The target is a lipoprotein from Paenibacillus, and the sequence used here may be only one domain of it. Bacterial lipoproteins are typically held at the membrane by lipid attached to a cysteine near the start of the mature chain.

Target sequence: MKKYGLMLGMLLILILSACSQKEELPPYADSLTGSSEVLIRQEEASRTITDEQELSAMIAILNQGKSIEVPEEAQGINPATAKEAVLMHFPKVDLVYIGDGHVLSGLDGTYYEVPQDIEDYLKVK

The binder is a nanobody, a single antibody heavy-chain domain. Its residues are counted straight along the chain, not by an antibody numbering scheme.

Starting binder sequence: QVQLVESGGGLVQAGGSLRLSCAASGRTISDYSMAWFRQAPGKEREFVAAVNLNGFTLYADSVKGRFTISRDNAKNTVFLQMNSLKPEDTAVYYCAALEPFRFILTGEDVDYWGQGTQVTVSS

In silico complex, binder last:
Amino acid sequence: MKKYGLMLGMLLILILSACSQKEELPPYADSLTGSSEVLIRQEEASRTITDEQELSAMIAILNQGKSIEVPEEAQGINPATAKEAVLMHFPKVDLVYIGDGHVLSGLDGTYYEVPQDIEDYLKVK
Amino acid sequence: QVQLVESGGGLVQAGGSLRLSCAASGRTISDYSMAWFRQAPGKEREFVAAVNLNGFTLYADSVKGRFTISRDNAKNTVFLQMNSLKPEDTAVYYCAALEPFRFILTGEDVDYWGQGTQVTVSS
Repeated sequence: MKKYGLMLGMLLILILSACSQKEELPPYADSLTGSSEVLIRQEEASRTITDEQELSAMIAILNQGKSIEVPEEAQGINPATAKEAVLMHFPKVDLVYIGDGHVLSGLDGTYYEVPQDIEDYLKVK
Repeated sequence: QVQLVESGGGLVQAGGSLRLSCAASGRTISDYSMAWFRQAPGKEREFVAAVNLNGFTLYADSVKGRFTISRDNAKNTVFLQMNSLKPEDTAVYYCAALEPFRFILTGEDVDYWGQGTQVTVSS
């Protein structure tokens, strides 16, 4: 009785956990959809990404964003004027990469954590 | 077509306060990010503050903590509350309407400019 009851309870917990792991897209995801380009800019250097496969992969990483509290390193960064930050200028929204997988959204000023693989798309050279 | 008219500028002693207003007409500002820029004599026009559609605000480092931007979409008006004014804040202040959700504000992204209002801070 105890062995089978515990296993059934664990199975139900796993099922509920699997359902609850369905990720909600970050609010900016709708603004990224259908983008035909993105301008990547850091200081004076920039490049524009227009390749559909590259854009799709980049957006898929950004859509894994999860909201976080303001990171400690962000306290010294002003996204309106910061030189070290990397701008992602999409057609409908700007996002700013501040390092360590941290992204600031121009939609609402919320910080997000994304996979650091995003850095593969942020080199301006 | 949007027209922007600034008011509230003038002469003020250092340490004082001013409140600038920007009245918009022609279209509602509800679809725009709204901003203030300023231009001191002999300098290029520079970003001061912005507020987007969702209430997200940005400030230049030189004014952060002293200035507050706000918007009232129902009155089609944008404000800049300027506290603890310094002689370095002396400039013509311009209201601007621009595409929403942007971070890099160099003036080139501005859709509409006001004519400006003079702020002079005496020492």

Both the structures and the outcomes described here were computed; none of them was measured.

The site on the target combines strands and loops. Its strand residues include Leu87, His89, Val93, Asp94, Leu95, Val96 and Leu104, and its loops contribute Asn78, Pro79 and Ala80 on one side and Gly106, Leu107 and Asp108 on another. Much of this surface is nonpolar, with exposed backbone and one important charge, Asp94.

In the starting model, the binder's CDR3 covered the middle of the site. Phe101 packed on the target's Val93, Gly106 and Leu107, while Arg102 formed a salt bridge with Asp94 and its side chain hydrogen-bonded to the backbone of Phe90 and Pro91. Phe103 and Ile104 came next along the loop. From CDR2, the side chains of Asn52 and Asn54 hydrogen-bonded to target backbone at Gly106 and Leu107, and Phe56 packed on Asp108 and Gly109. Asp61, in the framework, hydrogen-bonded to Asn78, and Phe47, also in the framework, packed on Ala80.

### Trial 1: F103N

The edit replaced Phe103, in the middle of CDR3, with asparagine. The phenylalanine packed across the target's Pro79, Asp94, Leu95, Val96, Leu104, Ser105 and Gly106, and its backbone hydrogen-bonded to Asp94. The change swapped a large aromatic ring for a small polar side chain.

The variant came out far behind in the prediction, so the starting design remained the running best. The model could not place the binder reliably, which leaves no new contacts to interpret. A likely reason is that asparagine's polar amide is a poor substitute for a nonpolar side chain on this largely greasy patch.

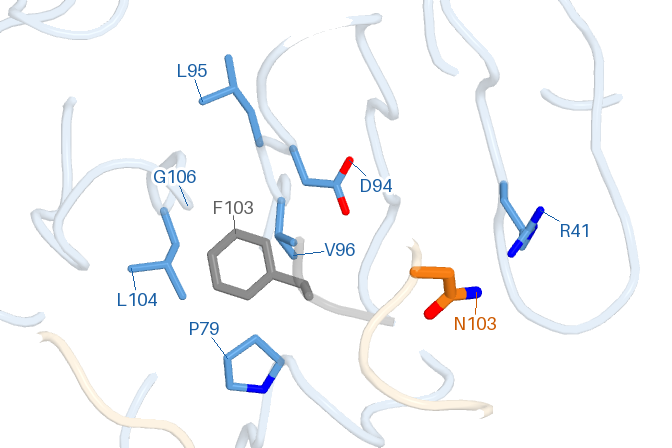
Close-up of F103N, with the old side chain in gray, the new one in orange and target residues including Pro79, Asp94, Leu95, Val96 and Leu104 in blue. Each close-up shows one of several predicted models, with close polar atoms joined by dashes; some don't hold up in repeat predictions, and the text doesn't count them.

### Trial 2: I104Y

This edit turned Ile104, the next residue in CDR3, into tyrosine. The isoleucine had a single listed contact, packing on the target's Leu87. Tyrosine is larger, and it adds an aromatic ring and a hydroxyl.

Predicted binding was improved, and I104Y was carried forward in the new running best. Tyr104 packed on Pro79, Ala82, Lys83 and Leu87, its side chain hydrogen-bonded to the backbone of Ala82 and Ala85, and its own backbone paired with that of Pro79. Nearby, the binder's Leu58 now packed on Ala80, and Leu105 formed a backbone-to-backbone hydrogen bond with the same residue. The larger side chain probably helped by reaching more of the target than isoleucine could.

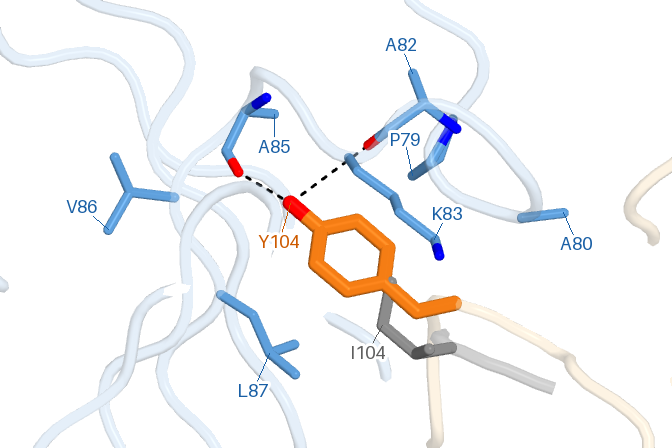
Close-up of I104Y beside the target's Pro79, Ala80, Ala82, Lys83, Ala85, Val86 and Leu87.

### Trial 3: F101L

Phe101, near the start of the CDR3 contact stretch, was changed to leucine. The phenylalanine packed on Val93, Gly106 and Leu107 of the target and shared a backbone-to-backbone hydrogen bond with Asp94. Leucine is also nonpolar, but smaller and without a ring.

The edit came out behind in the prediction and was not kept. Leu101 had only a slight contact with Asp94. Binder residue Phe103 no longer packed on Ser105, and Tyr104 lost both its packing and its backbone hydrogen bond at Pro79, while Phe56 gained packing on Gly106. The smaller side chain may simply have filled this part of the site less well.

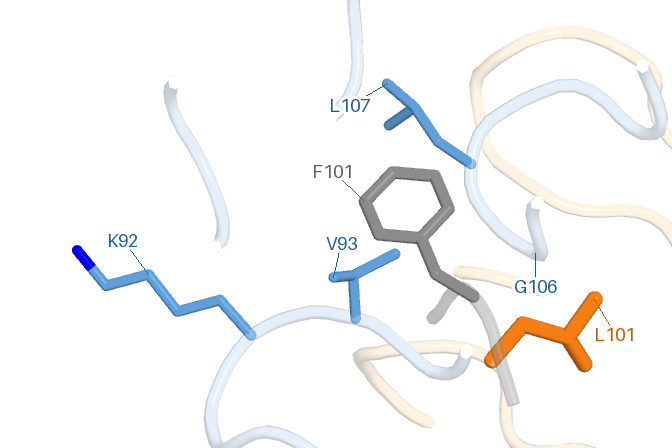
Close-up of F101L beside the target's Lys92, Val93, Gly106 and Leu107.

### Trial 4: N52Y

The edit put tyrosine in place of Asn52 in CDR2. The asparagine's side chain hydrogen-bonded to the target backbone at Gly106 and Leu107. Tyrosine can also hydrogen-bond, but it is much bulkier.

Predicted binding was greatly reduced, and the running best stood. The modelled binder shifted on the target, and Tyr52 made no lasting contact. Also gone were Asn54's hydrogen bond to Leu107 and the packing of Phe47 and Leu58 on Ala80. The bulk of tyrosine may not fit where the compact asparagine sat.

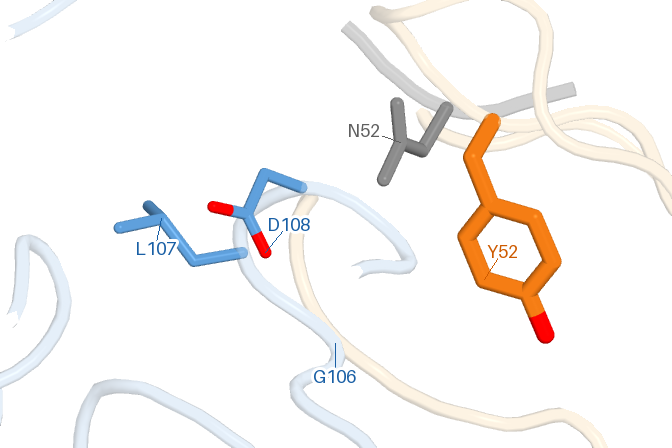
Close-up of N52Y beside the target's Gly106, Leu107 and Asp108.

### Trial 5: Y104V

Position 104 was tried again, this time with valine replacing the tyrosine carried forward earlier. Tyr104 packed on Pro79, Ala82, Lys83 and Leu87 and hydrogen-bonded through its side chain to the backbone of Ala82 and Ala85. Valine is small and nonpolar, with no side-chain group that can hydrogen-bond.

The variant fell behind the running best in the prediction and was dropped. Val104 held no steady contact with the target. Leu58 stopped packing on Ala80, and Leu105 lost its backbone hydrogen bond there, although Phe103 gained packing on Leu95. Valine is probably too short to replace what tyrosine reached.

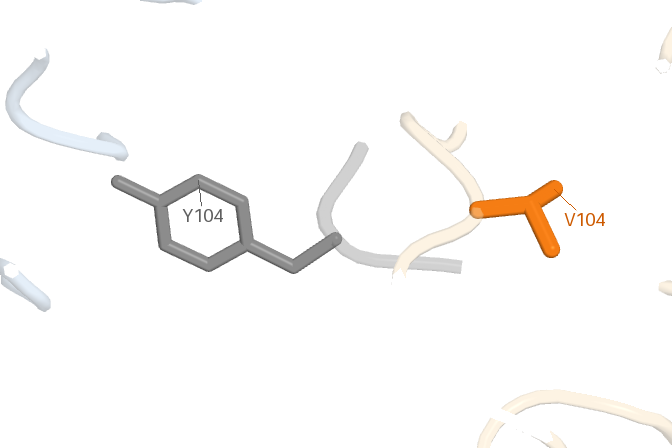
Close-up of Y104V, with no target residue near enough to be drawn.

### Trial 6: Y59F

Tyr59, at the far end of CDR2, became phenylalanine. Its listed contact was a hydrogen bond from its backbone to the target's Asn78, so the side chain was not credited with any contact. The edit removed only the hydroxyl.

Predicted binding was unchanged, and the running best kept its tyrosine. Phe59 made the same backbone hydrogen bond to Asn78. The result fits a position where the hydroxyl does no visible work at the interface.

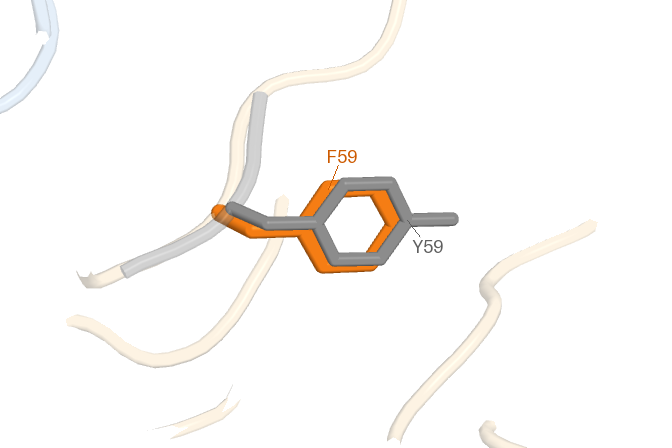
Close-up of Y59F, with no target residue near enough to be drawn.

### Trial 7: F103L

Here Phe103 was changed to leucine, in a binder that already carried Tyr104. The phenylalanine packed on Pro79, Asp94, Val96, Leu104, Ser105 and Gly106, with its backbone hydrogen-bonded to Asp94. Leucine keeps the nonpolar character but gives up the ring and some size.

The edit came out ahead in the prediction and joined I104Y in the running best. Leu103 kept the backbone hydrogen bond to Asp94 and packed on Asp94, Leu95, Val96, Leu104 and Gly106. It gained Leu95 but gave up Pro79 and Ser105. Leucine's nonpolar side chain suits this patch, but the contacts do not show clearly why it should outrank phenylalanine.

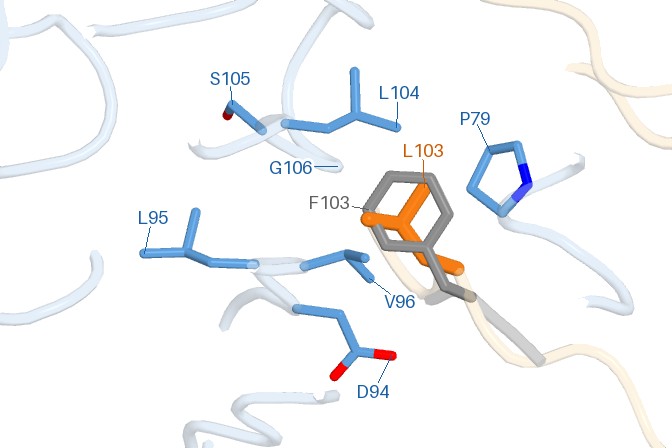
Close-up of F103L beside the target's Pro79, Asp94, Leu95, Val96, Leu104, Ser105 and Gly106.

### Trial 8: Y59D

Tyr59 was next replaced by aspartate. As before, the residue's listed contact was its backbone hydrogen bond to the target's Asn78. This was a harsher test than phenylalanine, since it removed the ring and added a negative charge.

The prediction put the variant level with the running best, which was left as it was. Asp59 kept the backbone hydrogen bond, while Leu103 lost its packing on Leu95. Since that bond does not come from the side chain, a change of side chain may matter little here.

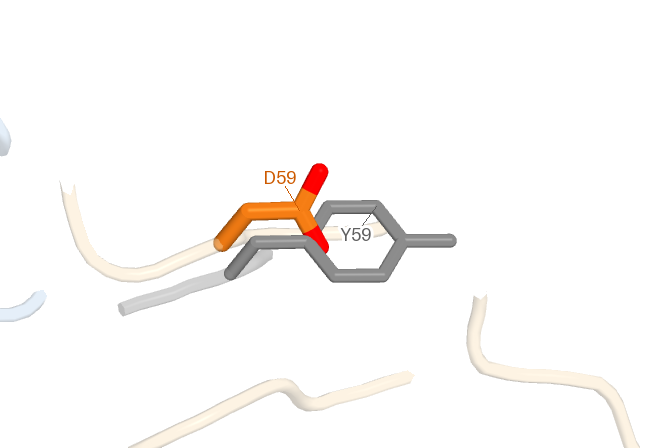
Close-up of Y59D, with no target residue near enough to be drawn.

### Trial 9: L103V

The edit shortened Leu103 to valine. The leucine packed on Asp94, Leu95, Val96, Leu104 and Gly106, and its backbone hydrogen-bonded to Asp94. Both side chains are nonpolar, so this was mainly a test of size and shape.

Predicted binding dropped sharply, and leucine stayed. The binder's modelled position shifted, leaving Val103 with no more than a light touch on Ala80. Phe47 and Leu58 lost their packing on Ala80, and Phe101 lost Gly106. Valine may be too small to fill the space leucine occupied.

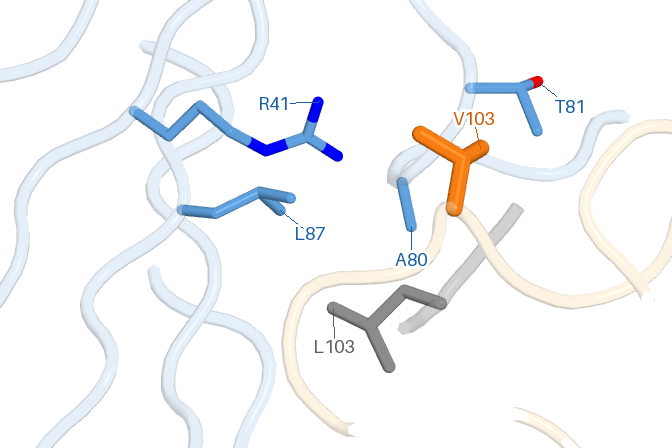
Close-up of L103V beside the target's Arg41, Ala80, Thr81 and Leu87.

### Trial 10: N54P

Asn54 in CDR2 was changed to proline. The asparagine's side chain hydrogen-bonded to the target backbone at Leu107. Proline's side chain cannot form such a bond.

This one came out behind in the prediction, and the edit was not adopted. Pro54 made only weak contact with Leu107 and Asp108. Asn52 lost its hydrogen bond to Leu107, and Phe47 and Leu58 lost their packing on Ala80. There were gains too: Phe56 packed on Gly106, Leu58 packed on Asn78, and Tyr59 paired through its backbone with Gly76. They did not make up the difference, and the loss of asparagine's polar side chain is a plausible cause.

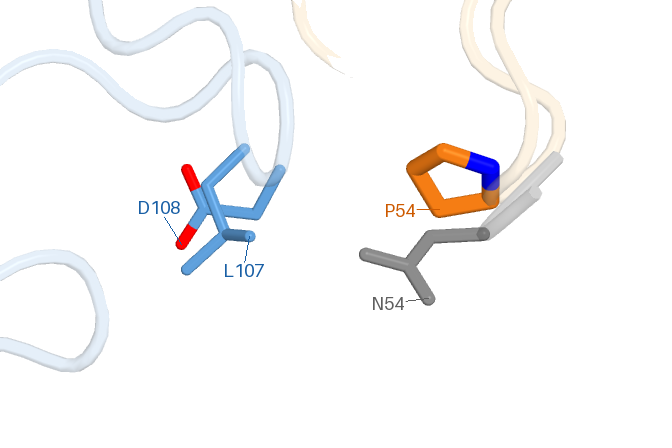
Close-up of N54P beside the target's Leu107 and Asp108.

### Trial 11: L58Y

The edit exchanged Leu58, in CDR2, for tyrosine. The leucine packed on the target's Pro79 and Ala80, two small nonpolar residues. Tyrosine brought a larger ring and a polar hydroxyl.

The variant was ranked far below the running best, which did not change. Tyr58 made only a faint contact with Asn78. Asp61 lost its hydrogen bond to Asn78, Leu103 its packing on Leu95, and Leu105 its backbone hydrogen bond to Ala80. The larger side chain probably could not settle where leucine had fitted.

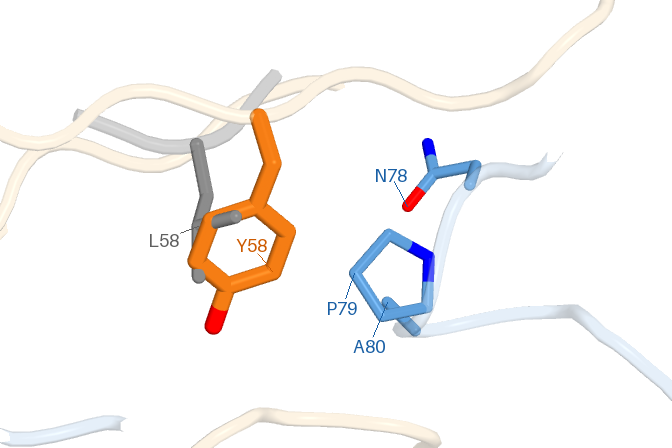
Close-up of L58Y beside the target's Asn78, Pro79 and Ala80.

### Trial 12: L105N

Leu105, late in CDR3, was replaced by asparagine. The leucine packed on Ala80 and shared a backbone-to-backbone hydrogen bond with it. Asparagine is similar in size but polar.

Predicted binding was reduced, and the edit was discarded. Asn105 still packed on Ala80, and its side chain now hydrogen-bonded to that residue's backbone, in place of the earlier backbone pairing. Leu58 no longer packed on Ala80. The new hydrogen bond may not have repaid the loss of a nonpolar side chain.

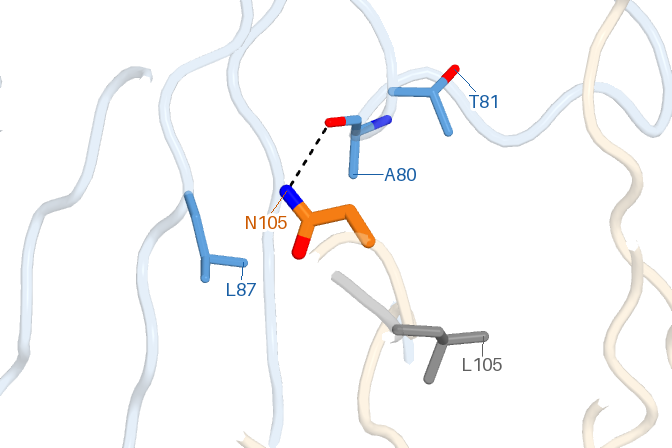
Close-up of L105N beside the target's Ala80, Thr81 and Leu87.

### Trial 13: L105I

The same position was tested with isoleucine. Leu105 again started with its packing and backbone hydrogen bond at Ala80. This edit kept the side chain nonpolar and changed mainly its shape.

The prediction showed no meaningful difference, so leucine was retained. Ile105 touched Ala80 only lightly and the backbone hydrogen bond was no longer listed, while Asp61 gained packing on Asn78. Keeping a nonpolar side chain may be what matters most here, although the thinner contacts alone would have suggested a loss.

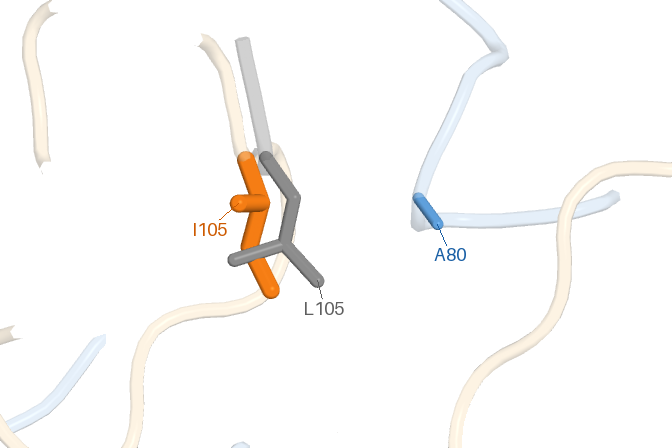
Close-up of L105I beside the target's Ala80.

### Trial 14: F56G

Phe56 in CDR2 was cut back to glycine. The phenylalanine packed on the target's Asp108 and Gly109. Glycine has no side chain beyond a hydrogen, so the edit removed the whole ring.

The variant finished far behind in the prediction, and Phe56 stayed. The model gave no trustworthy placement of the binder, so no replacement contacts can be described. Losing the ring's packing surface is the likely cause.

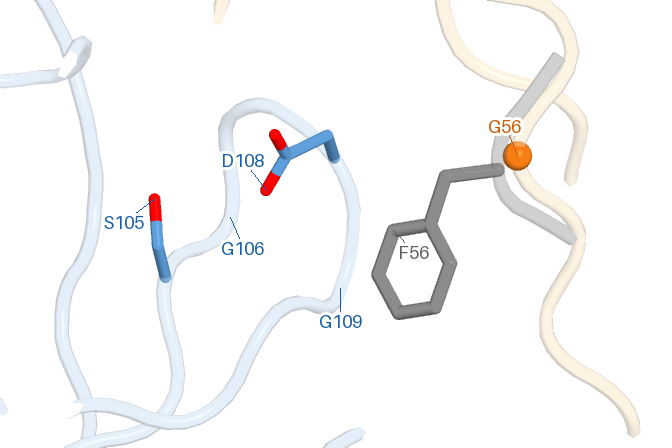
Close-up of F56G beside the target's Ser105, Gly106, Asp108 and Gly109.

### Trial 15: L103T

Leu103 was changed to threonine. The leucine's packing ran over Asp94, Leu95, Val96, Leu104 and Gly106, alongside its backbone hydrogen bond to Asp94. Threonine is smaller and carries a hydroxyl.

Predicted binding was much reduced, and the edit was rejected. The binder could not be positioned with confidence, so the contacts offer no further detail. A smaller, more polar side chain is probably a poor match for this mostly nonpolar patch.

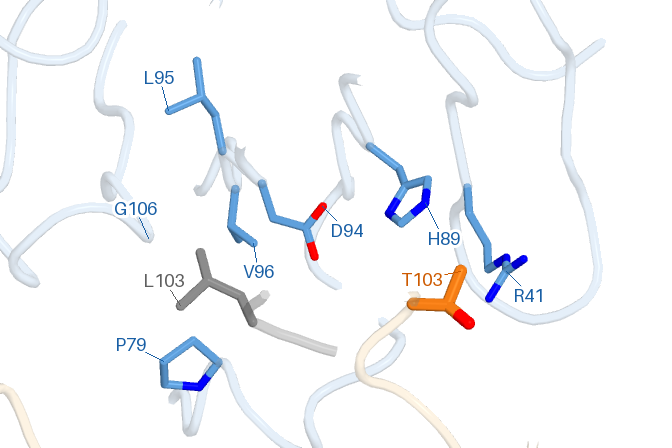
Close-up of L103T beside the target's Arg41, Pro79, His89, Asp94, Leu95, Val96 and Gly106.

### Trial 16: F101I

Phe101 was replaced by isoleucine. The phenylalanine packed on Val93, Gly106 and Leu107 and paired through its backbone with Asp94. Isoleucine is nonpolar but lacks the aromatic ring.

The variant came out far behind in the prediction, leaving the running best in place. Yet Ile101 packed on the same three residues and paired through its backbone with both Lys92 and Asp94. Arg102 gained a hydrogen bond to His89, and Tyr104 a backbone hydrogen bond to Asp94; the listed loss was Leu105's backbone bond to Ala80. These contacts do not explain so large a drop.

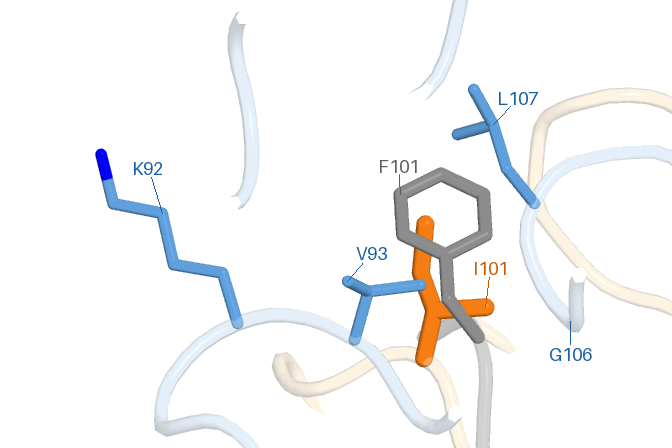
Close-up of F101I beside the target's Lys92, Val93, Gly106 and Leu107.

### The overall best and what the site wants

The overall best design carries I104Y + F103L, and its predicted binding is far better than the start's. Each edit came out ahead when it was added.

Final binder sequence: QVQLVESGGGLVQAGGSLRLSCAASGRTISDYSMAWFRQAPGKEREFVAAVNLNGFTLYADSVKGRFTISRDNAKNTVFLQMNSLKPEDTAVYYCAALEPFRLYLTGEDVDYWGQGTQVTVSS

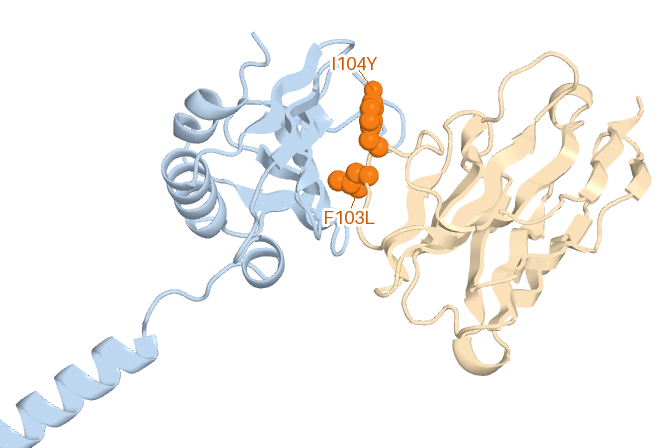
The whole final complex, with the target in pale blue, the binder in pale orange and the side chains that differ from the start shown as orange spheres.

The predictions favor a nonpolar CDR3 centre. At position 103, leucine ranked above phenylalanine, while valine, threonine and asparagine all fell far behind, so both size and nonpolar character seem to matter. At 104, tyrosine outranked isoleucine and valine. Its broad packing near Ala82, Lys83 and Leu87 is the steadier part of the explanation, because its side-chain hydrogen bonds are not listed in the final model. At 101, phenylalanine is favored over leucine and isoleucine, though the reason remains partly unclear. Position 105 accepted leucine or isoleucine but not asparagine.

In CDR2, the predictions favor keeping Asn52 and Asn54, whose side chains hydrogen-bond to target backbone around Gly106 and Leu107; bulky tyrosine at 52 and proline at 54 both ranked lower. They also favor phenylalanine over glycine at 56, and leucine over tyrosine at 58, beside Pro79 and Ala80. Position 59 appears tolerant, since tyrosine, phenylalanine and aspartate ranked about equally, which makes it a reasonable place for changes made for other purposes.

Arg102, Phe47 and Asp61 were never varied. Arg102's salt bridge with Asp94 is a sensible feature to preserve, but its importance is inferred from the model alone. For the next design, the predictions favor keeping the nonpolar core filled and the two asparagines in place, and avoiding polar or undersized side chains at 103.